# Mutating a minibinder against hexitol phosphatase A

Target, hexitol phosphatase A: MSAHDAVFDRAFGAFLFDMDGTVLNSIAAAERIWSAWAVRHGVDVEAFLPTIHGVRAIDTITRLNLPGVDAEAQAAFITEAEIDDVEGIVEIPGAAKFLNSLPKDRWAMVTSAPRDLALRRMAAAGIPEPAVMITAEDVKAGKPDPAGYLLAAKRLGLEARDCLIFEDATVGIQAAEAAGAPLMIITTTHQHPLETAHATLASYAAVQVKVDNDGKLHLQNN

Starting binder, 88 residues: NDEEDEEEEKELFSIAVKQQYALIDLADKLIEKYKLSKEEQLALYAIVDAFYIFAYSLLKATFSDDGLNEDAREKLLAHIAEVNKLIQ

The predicted pose of the binder on its target:
Amino acid sequence: MSAHDAVFDRAFGAFLFDMDGTVLNSIAAAERIWSAWAVRHGVDVEAFLPTIHGVRAIDTITRLNLPGVDAEAQAAFITEAEIDDVEGIVEIPGAAKFLNSLPKDRWAMVTSAPRDLALRRMAAAGIPEPAVMITAEDVKAGKPDPAGYLLAAKRLGLEARDCLIFEDATVGIQAAEAAGAPLMIITTTHQHPLETAHATLASYAAVQVKVDNDGKLHLQNN
Amino acid sequence: NDEEDEEEEKELFSIAVKQQYALIDLADKLIEKYKLSKEEQLALYAIVDAFYIFAYSLLKATFSDDGLNEDAREKLLAHIAEVNKLIQ
Repeated sequence: MSAHDAVFDRAFGAFLFDMDGTVLNSIAAAERIWSAWAVRHGVDVEAFLPTIHGVRAIDTITRLNLPGVDAEAQAAFITEAEIDDVEGIVEIPGAAKFLNSLPKDRWAMVTSAPRDLALRRMAAAGIPEPAVMITAEDVKAGKPDPAGYLLAAKRLGLEARDCLIFEDATVGIQAAEAAGAPLMIITTTHQHPLETAHATLASYAAVQVKVDNDGKLHLQNN
Repeated sequence: NDEEDEEEEKELFSIAVKQQYALIDLADKLIEKYKLSKEEQLALYAIVDAFYIFAYSLLKATFSDDGLNEDAREKLLAHIAEVNKLIQ
């Protein structure tokens, strides 16, 4: 049985969602801010921009190891700039309706974004606010470390292996694998077909959820 | 109190970021007007960035629960040393 078929053939205790690229599309907004920042700091924009997605701002800046750059101060600047620029941010097709169909206590958001930025982007895209939201501030190590997904499952009273993780970016996929959880890859923002053994989904409009008598979630094709 | 301090810190930080954007805009205009070289552009942005780092460090030091935050103090002193290199 393929990983795709297995996701549709079992029940889950909850769904755990990445934000950027998974429930909303913020790529253009992030790239506007980060490309301007890269130019000002002498960073090669073309090589740099692909590496930012799914990674906390502080981790991105720290990795560059730029002389004289205060990563904490720069991450704070980037966050404020992104809060002020949400132009073009929209939901991934069908995401808001899909999330609103879930029981409130059966899903969480796990994002590399700081909390204020996450709330601002979700509001811009019309994404409902989850009861459990894990943000950049909540973990010592960001994706690809599984800490955020493990924490989200714990706050829902579950083990990560009993949850389905929705992700789009390499570091988030790695975090889900390290958490030992089943994974659905959202491909809406991908420029090229992804070769993967994991299940993939291009639009939330293609699926729905059924809640069984035990309160478990079943993903179904429309 | 802690809520008033957090709100004041956020407000002052927002002002610092807006001032930084104004300085970046001025730098962009000077770069275009005088067709500055890549090296000159980076030097100008480094000066503009130094102002932001100084302001950020003062905010963190001012709103530390333990008085002057030792990490913020070290960052401030490092910033001053870096600025001194630039003016020599």

The site centers on a helical stretch of the target that presents E72, A73, Q74, A76, F77, E80 and A81, with R40, G42 and D70 nearby. The binder meets it mainly through helices 1 and 2. All structures and outcomes here come from computation, and none has been tested experimentally. Each candidate is built on, and compared with, the best design so far.

## Y52F

Binder Y52, on helix 2, packs against target A73 and F77 and hydrogen-bonds to their backbone. The Y52F variant is predicted to gain affinity and becomes the best design so far. Phenylalanine keeps the packing without the hydrogen bonding, suggesting that in this setting the ring matters more than the hydroxyl, which is costly to strip of water.

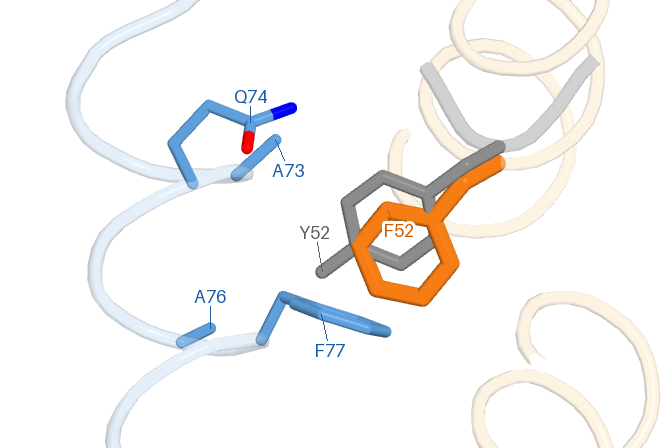
Y52F beside target A73, Q74, A76 and F77, with the old side chain gray, the new one orange and target residues blue. Throughout, dashed lines are the polar contacts of just the one model drawn; the text goes by what most predictions agree on, which may be fewer bonds.

## Q20A

Binder Q20, on helix 1, rests against target F77. The Q20A variant is computed to bind more strongly and is carried forward with Y52F. Alanine only grazes F77. Elsewhere, binder S14 gains a hydrogen bond to target E80, and binder I53 leaves target D70. A long polar side chain may be an awkward neighbor for the F77 ring.

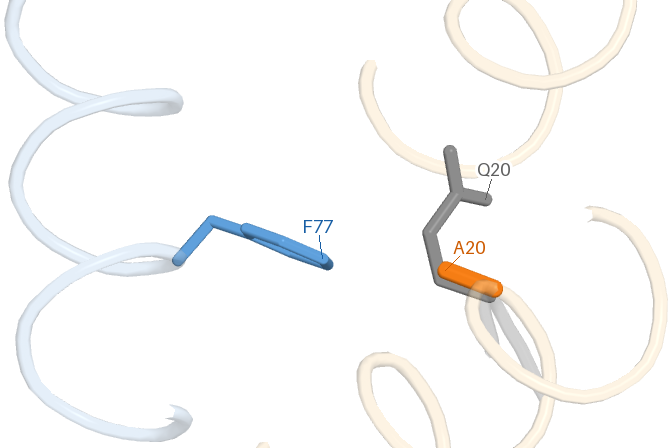
Q20A beside target F77.

## V17S/Y21M/Y56M

Binder V17 packs on target F77 and E80, binder Y21 on F77 and A81, and binder Y56 on E72, A73 and A76. With V17S/Y21M/Y56M, predicted association is strongly disfavored, and the candidate is dropped.

S17 loses F77 and M56 merely brushes A73, while M21 keeps the old contacts and adds E80. Thinner packing probably outweighs a new salt bridge from binder K18 to target D84, but this candidate cannot separate the mutations.

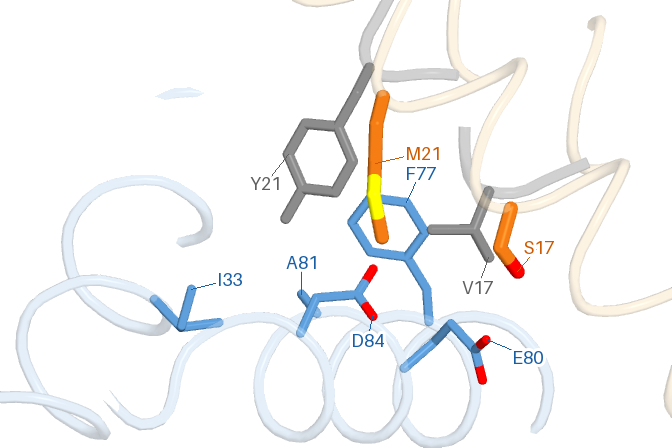
Y21M and V17S near target F77, E80, A81 and D84.

## Y45F/F52M/Y56T

On helix 2, binder Y45 lies against target R40, F52 against target A73 and F77, and Y56 against target E72, A73 and A76. The model says Y45F/F52M/Y56T weakens the interface, so it is set aside.

F45 still meets R40, but M52 loses A73, and T56 trades E72 and A76 for F77. Removing two rings may leave this flat surface poorly covered, although no single mutation can be blamed.

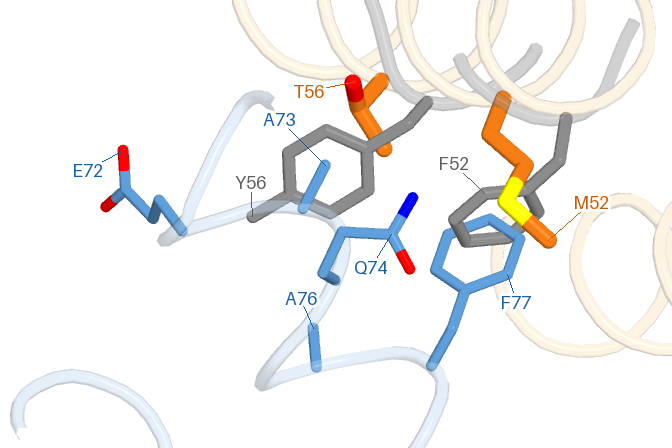
Y56T and F52M near target E72, A73, A76 and F77.

## S14R

Binder S14, on helix 1, hydrogen-bonds to target E80. Per the model, S14R probably leaves recognition intact, and the serine stays. Arginine forms a salt bridge with E80, but water competes for charged groups, so the pair may be worth no more than the bond it replaces.

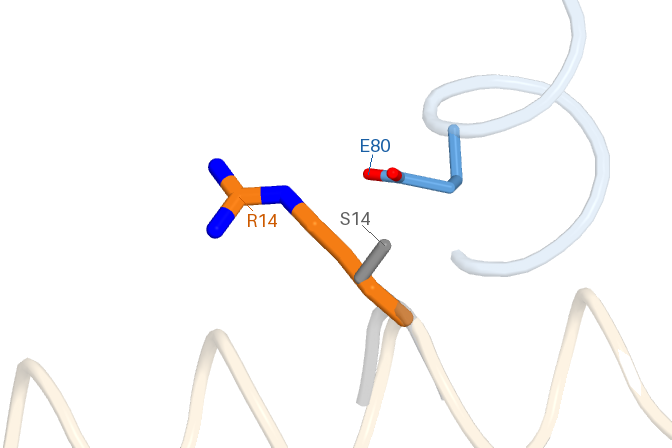
S14R beside target E80.

## Y21F

Binder Y21, on helix 1, covers target F77 and A81. The Y21F variant is expected to match the affinity of the best design so far and is not adopted. Phenylalanine keeps both contacts, so the hydroxyl appears dispensable.

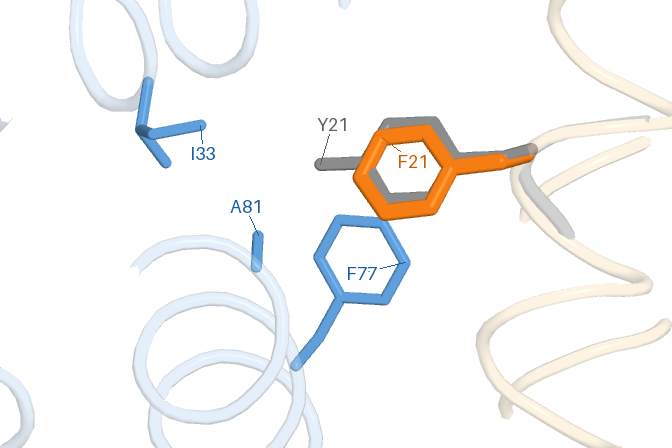
Y21F near target I33, F77 and A81.

## Y21M

Here a flexible side chain replaces the binder's Y21 ring over target F77 and A81. The Y21M variant is predicted to bind about as strongly, and tyrosine remains. M21 touches only A81, while binder A20 settles onto F77. This tolerance suggests that V17S or Y56M accounts for the earlier triple mutant's loss.

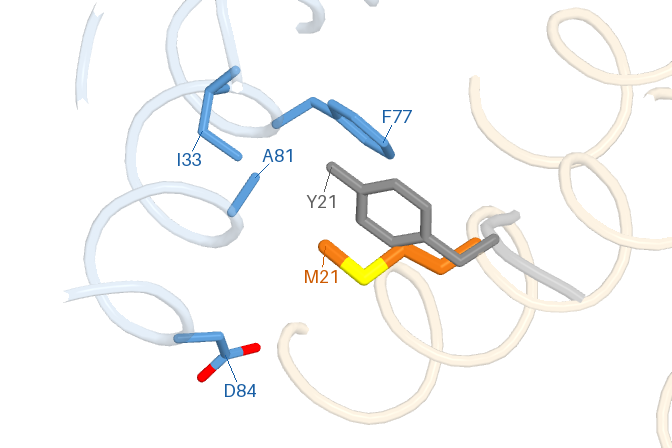
Y21M near target I33, F77, A81 and D84.

## V17P

Binder V17 sits in helix 1 against target F77 and E80. With V17P, computed association is heavily disfavored, and the mutation is rejected. Proline keeps only E80, and binder F13 and S14 lose their target contacts too. Because proline cannot donate a backbone hydrogen bond, it probably distorts the helix as well as removing packing.

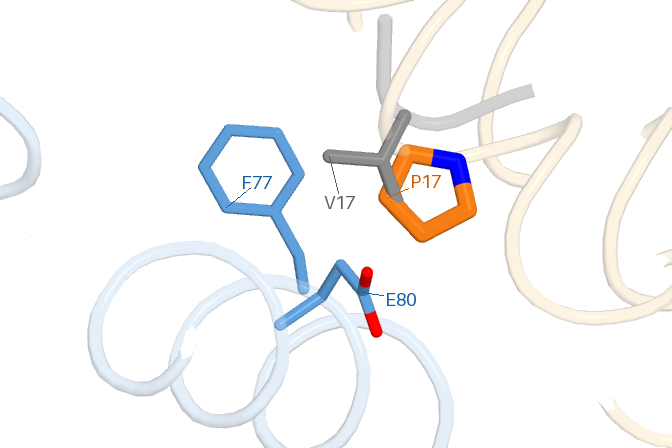
V17P beside target F77 and E80.

## V17A

This mutation trims two methyl groups from binder V17, where it meets target F77 and E80. The model says V17A greatly weakens the interface, so valine stays.

Alanine still reaches both residues, though binder Y56 slips off target A76. Since alanine suits helices well, lost bulk is the likelier cause. Valine's branched side chain seems to fill space that alanine, serine and proline do not.

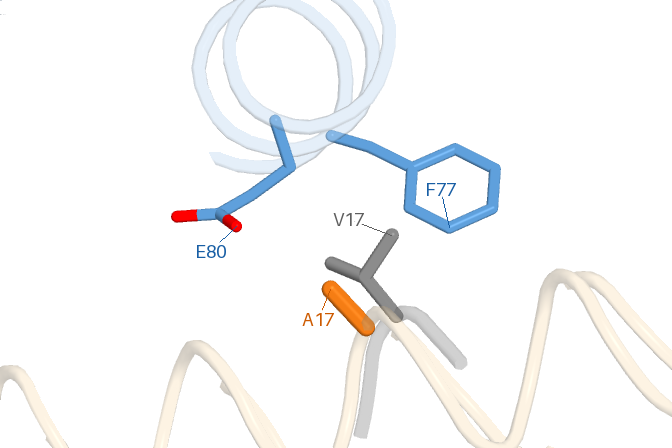
V17A beside target F77 and E80.

## Y21W

Y21W enlarges the binder ring that lies on target F77 and A81. Per the model, recognition is probably unchanged, and the candidate is not kept. Tryptophan holds F77 but loses A81. Binder D49 gains a hydrogen bond to target H41, while binder K10 and S14 lose their polar links. Position 21 appears to accept varied large, mostly nonpolar side chains.

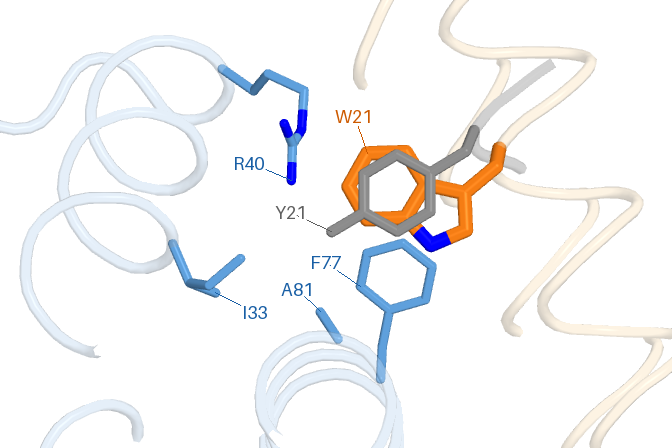
Y21W near target I33, R40, F77 and A81.

## E82F

Binder E82, on helix 3, has no lasting contact with the target. The E82F variant is predicted to keep the same affinity and is left behind. Phenylalanine makes no lasting contact either, presumably because this position is out of reach.

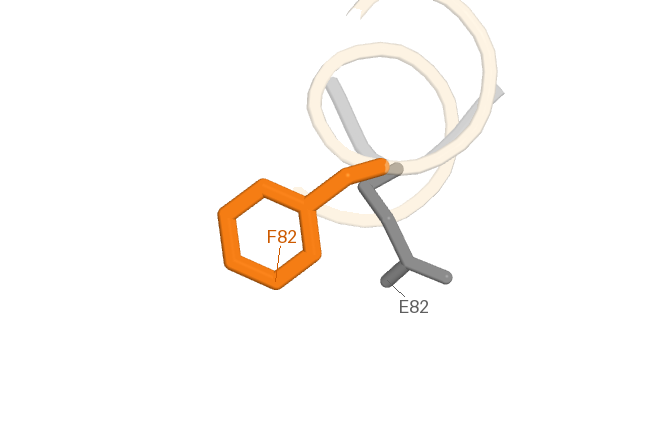
E82F, with no target residue close enough to draw.

## F13H

Binder F13, on helix 1, packs against target A76 and E80. The F13H variant is computed to bind far less strongly and is discarded. Histidine touches the same residues, so the contacts alone do not explain the drop. Its smaller, more polar ring may be poorly suited to covering the methyl group of A76 and the carbon chain of E80.

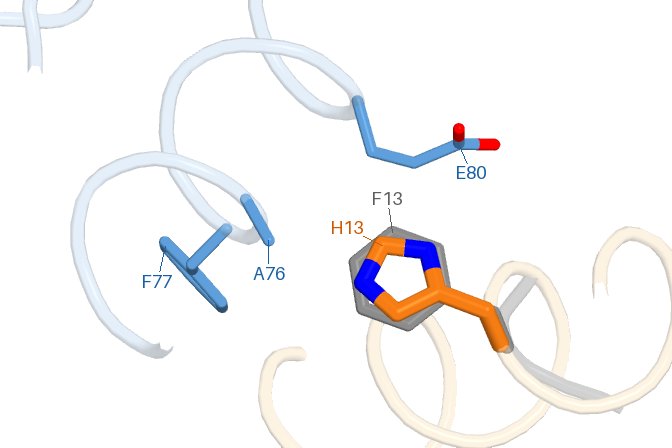
F13H near target A76, F77 and E80.

## K10R

Binder K10, on helix 1, forms a salt bridge with target D116. With K10R, predicted association is on par with the best design so far, which keeps lysine. Arginine scarcely reaches D116, and binder S14 loses its hydrogen bond to target E80. Both links seem to contribute little.

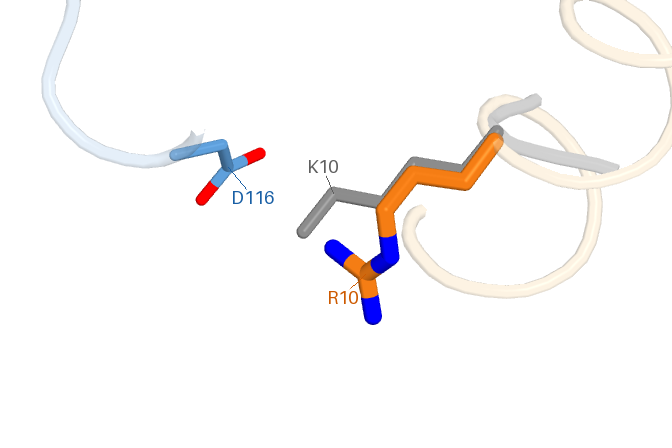
K10R near target D116.

## F52Y/I53E/Y56W

On helix 2, binder F52 packs on target A73 and F77, binder I53 just brushes target Q74, and binder Y56 covers target E72, A73 and A76. The model says F52Y/I53E/Y56W strengthens the interface. It becomes the best design so far, retaining Q20A and undoing Y52F.

Y52 regains its backbone hydrogen bonds. E53 packs on target D70 and hydrogen-bonds to that residue's backbone and to Q74, while W56 lays a larger ring over the same patch as before. Binder D49 also bonds to target H41, although the K10 and S14 links disappear.

Better polar pairing and broader packing could both contribute, and no mutation can claim the gain alone. Given the earlier Y52F result, the restored tyrosine may depend on its new neighbors or simply be a passenger.

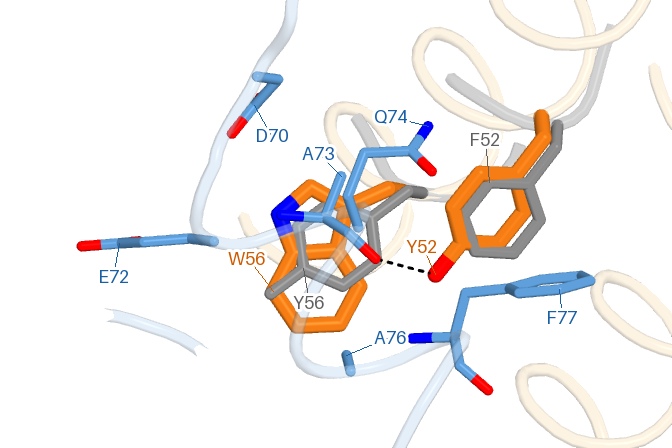
Y56W and F52Y near target D70, E72, A73, Q74, A76 and F77.

## F13Y/V17A/Y45F

Binder F13 contacts target A76 and E80, binder V17 contacts F77 and E80, and binder Y45 contacts R40. Per the model, F13Y/V17A/Y45F probably impairs recognition, so it is dropped.

Y13 keeps its packing and adds hydrogen bonds to the backbone of A76 and F77, and F45 stays on R40, but A17 loses F77. V17A is the main suspect because it was damaging alone in the earlier background. Added hydrogen bonds, including some from binder Y21, apparently do not make up the difference.

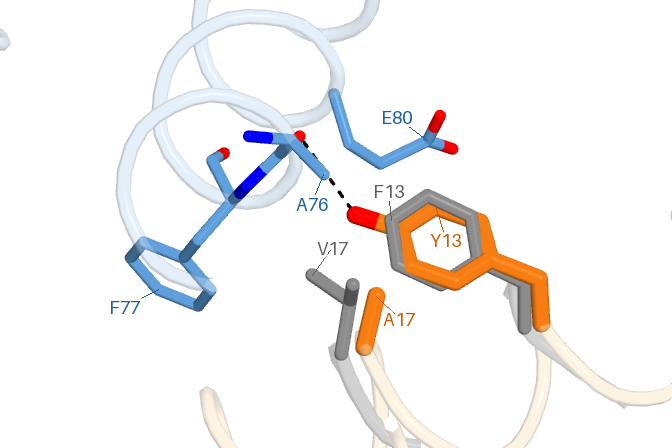
F13Y and V17A near target A76, F77 and E80.

## F13M/K38I/E53Y

Binder F13 lies on target A76 and E80, binder K38 on helix 2 grazes target V39, and binder E53 bonds to target Q74 and the D70 backbone. The F13M/K38I/E53Y variant is expected to hold about the same affinity and is not adopted.

M13 retains only A76, and I38 makes no lasting contact. Y53 preserves the hydrogen bonding and extends its packing to A73 and Q74, while binder K10 regains target D116. These changes may each be harmless, or gains may offset losses.

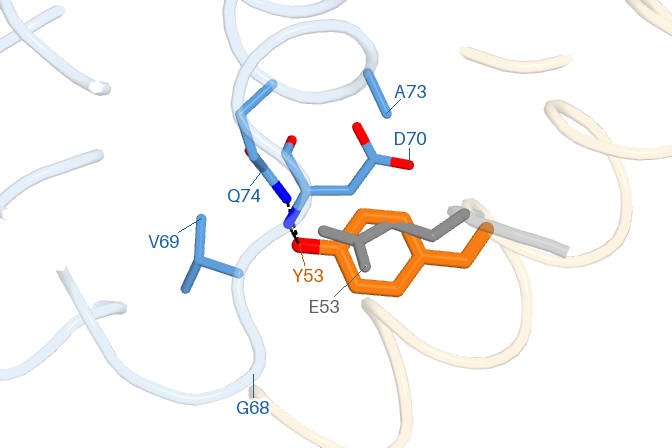
E53Y near target V69, D70, A73 and Q74.

## The resulting design

The best design overall is Q20A/I53E/Y56W. It is predicted to bind far better than the starting binder, with a confidently modelled interface.

Final sequence: NDEEDEEEEKELFSIAVKQAYALIDLADKLIEKYKLSKEEQLALYAIVDAFYEFAWSLLKATFSDDGLNEDAREKLLAHIAEVNKLIQ

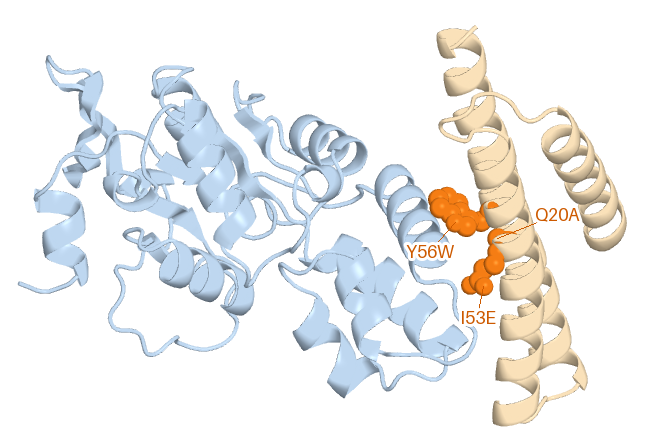
The final complex, with the target pale blue, the binder pale orange and side chains that differ from the start as orange spheres.

## What this target wants

The predictions favor close nonpolar packing along target A73, A76, F77 and the carbon chain of E80. On binder helix 1, that means valine at 17, a hydrophobic residue such as phenylalanine at 13, and a small alanine at 20. Position 21 tolerates tyrosine, phenylalanine, methionine or tryptophan.

On helix 2, the favored designs have aromatic rings at binder positions 52 and 56, and a side chain at 53 that can hydrogen-bond to target Q74 and the D70 backbone. The evidence for 53 and 56 comes only from combined mutations. Binder I24, L42, Y45 and D49 complete the interface around target R40, H41, G42 and Q74, but none was tested alone.

The predictions argue against shrinking binder V17, putting proline there, placing histidine at 13, or removing the rings at 52 and 56 together. They show little to gain from arginine at 10 or 14, or from a hydrophobic residue at the distant position 82.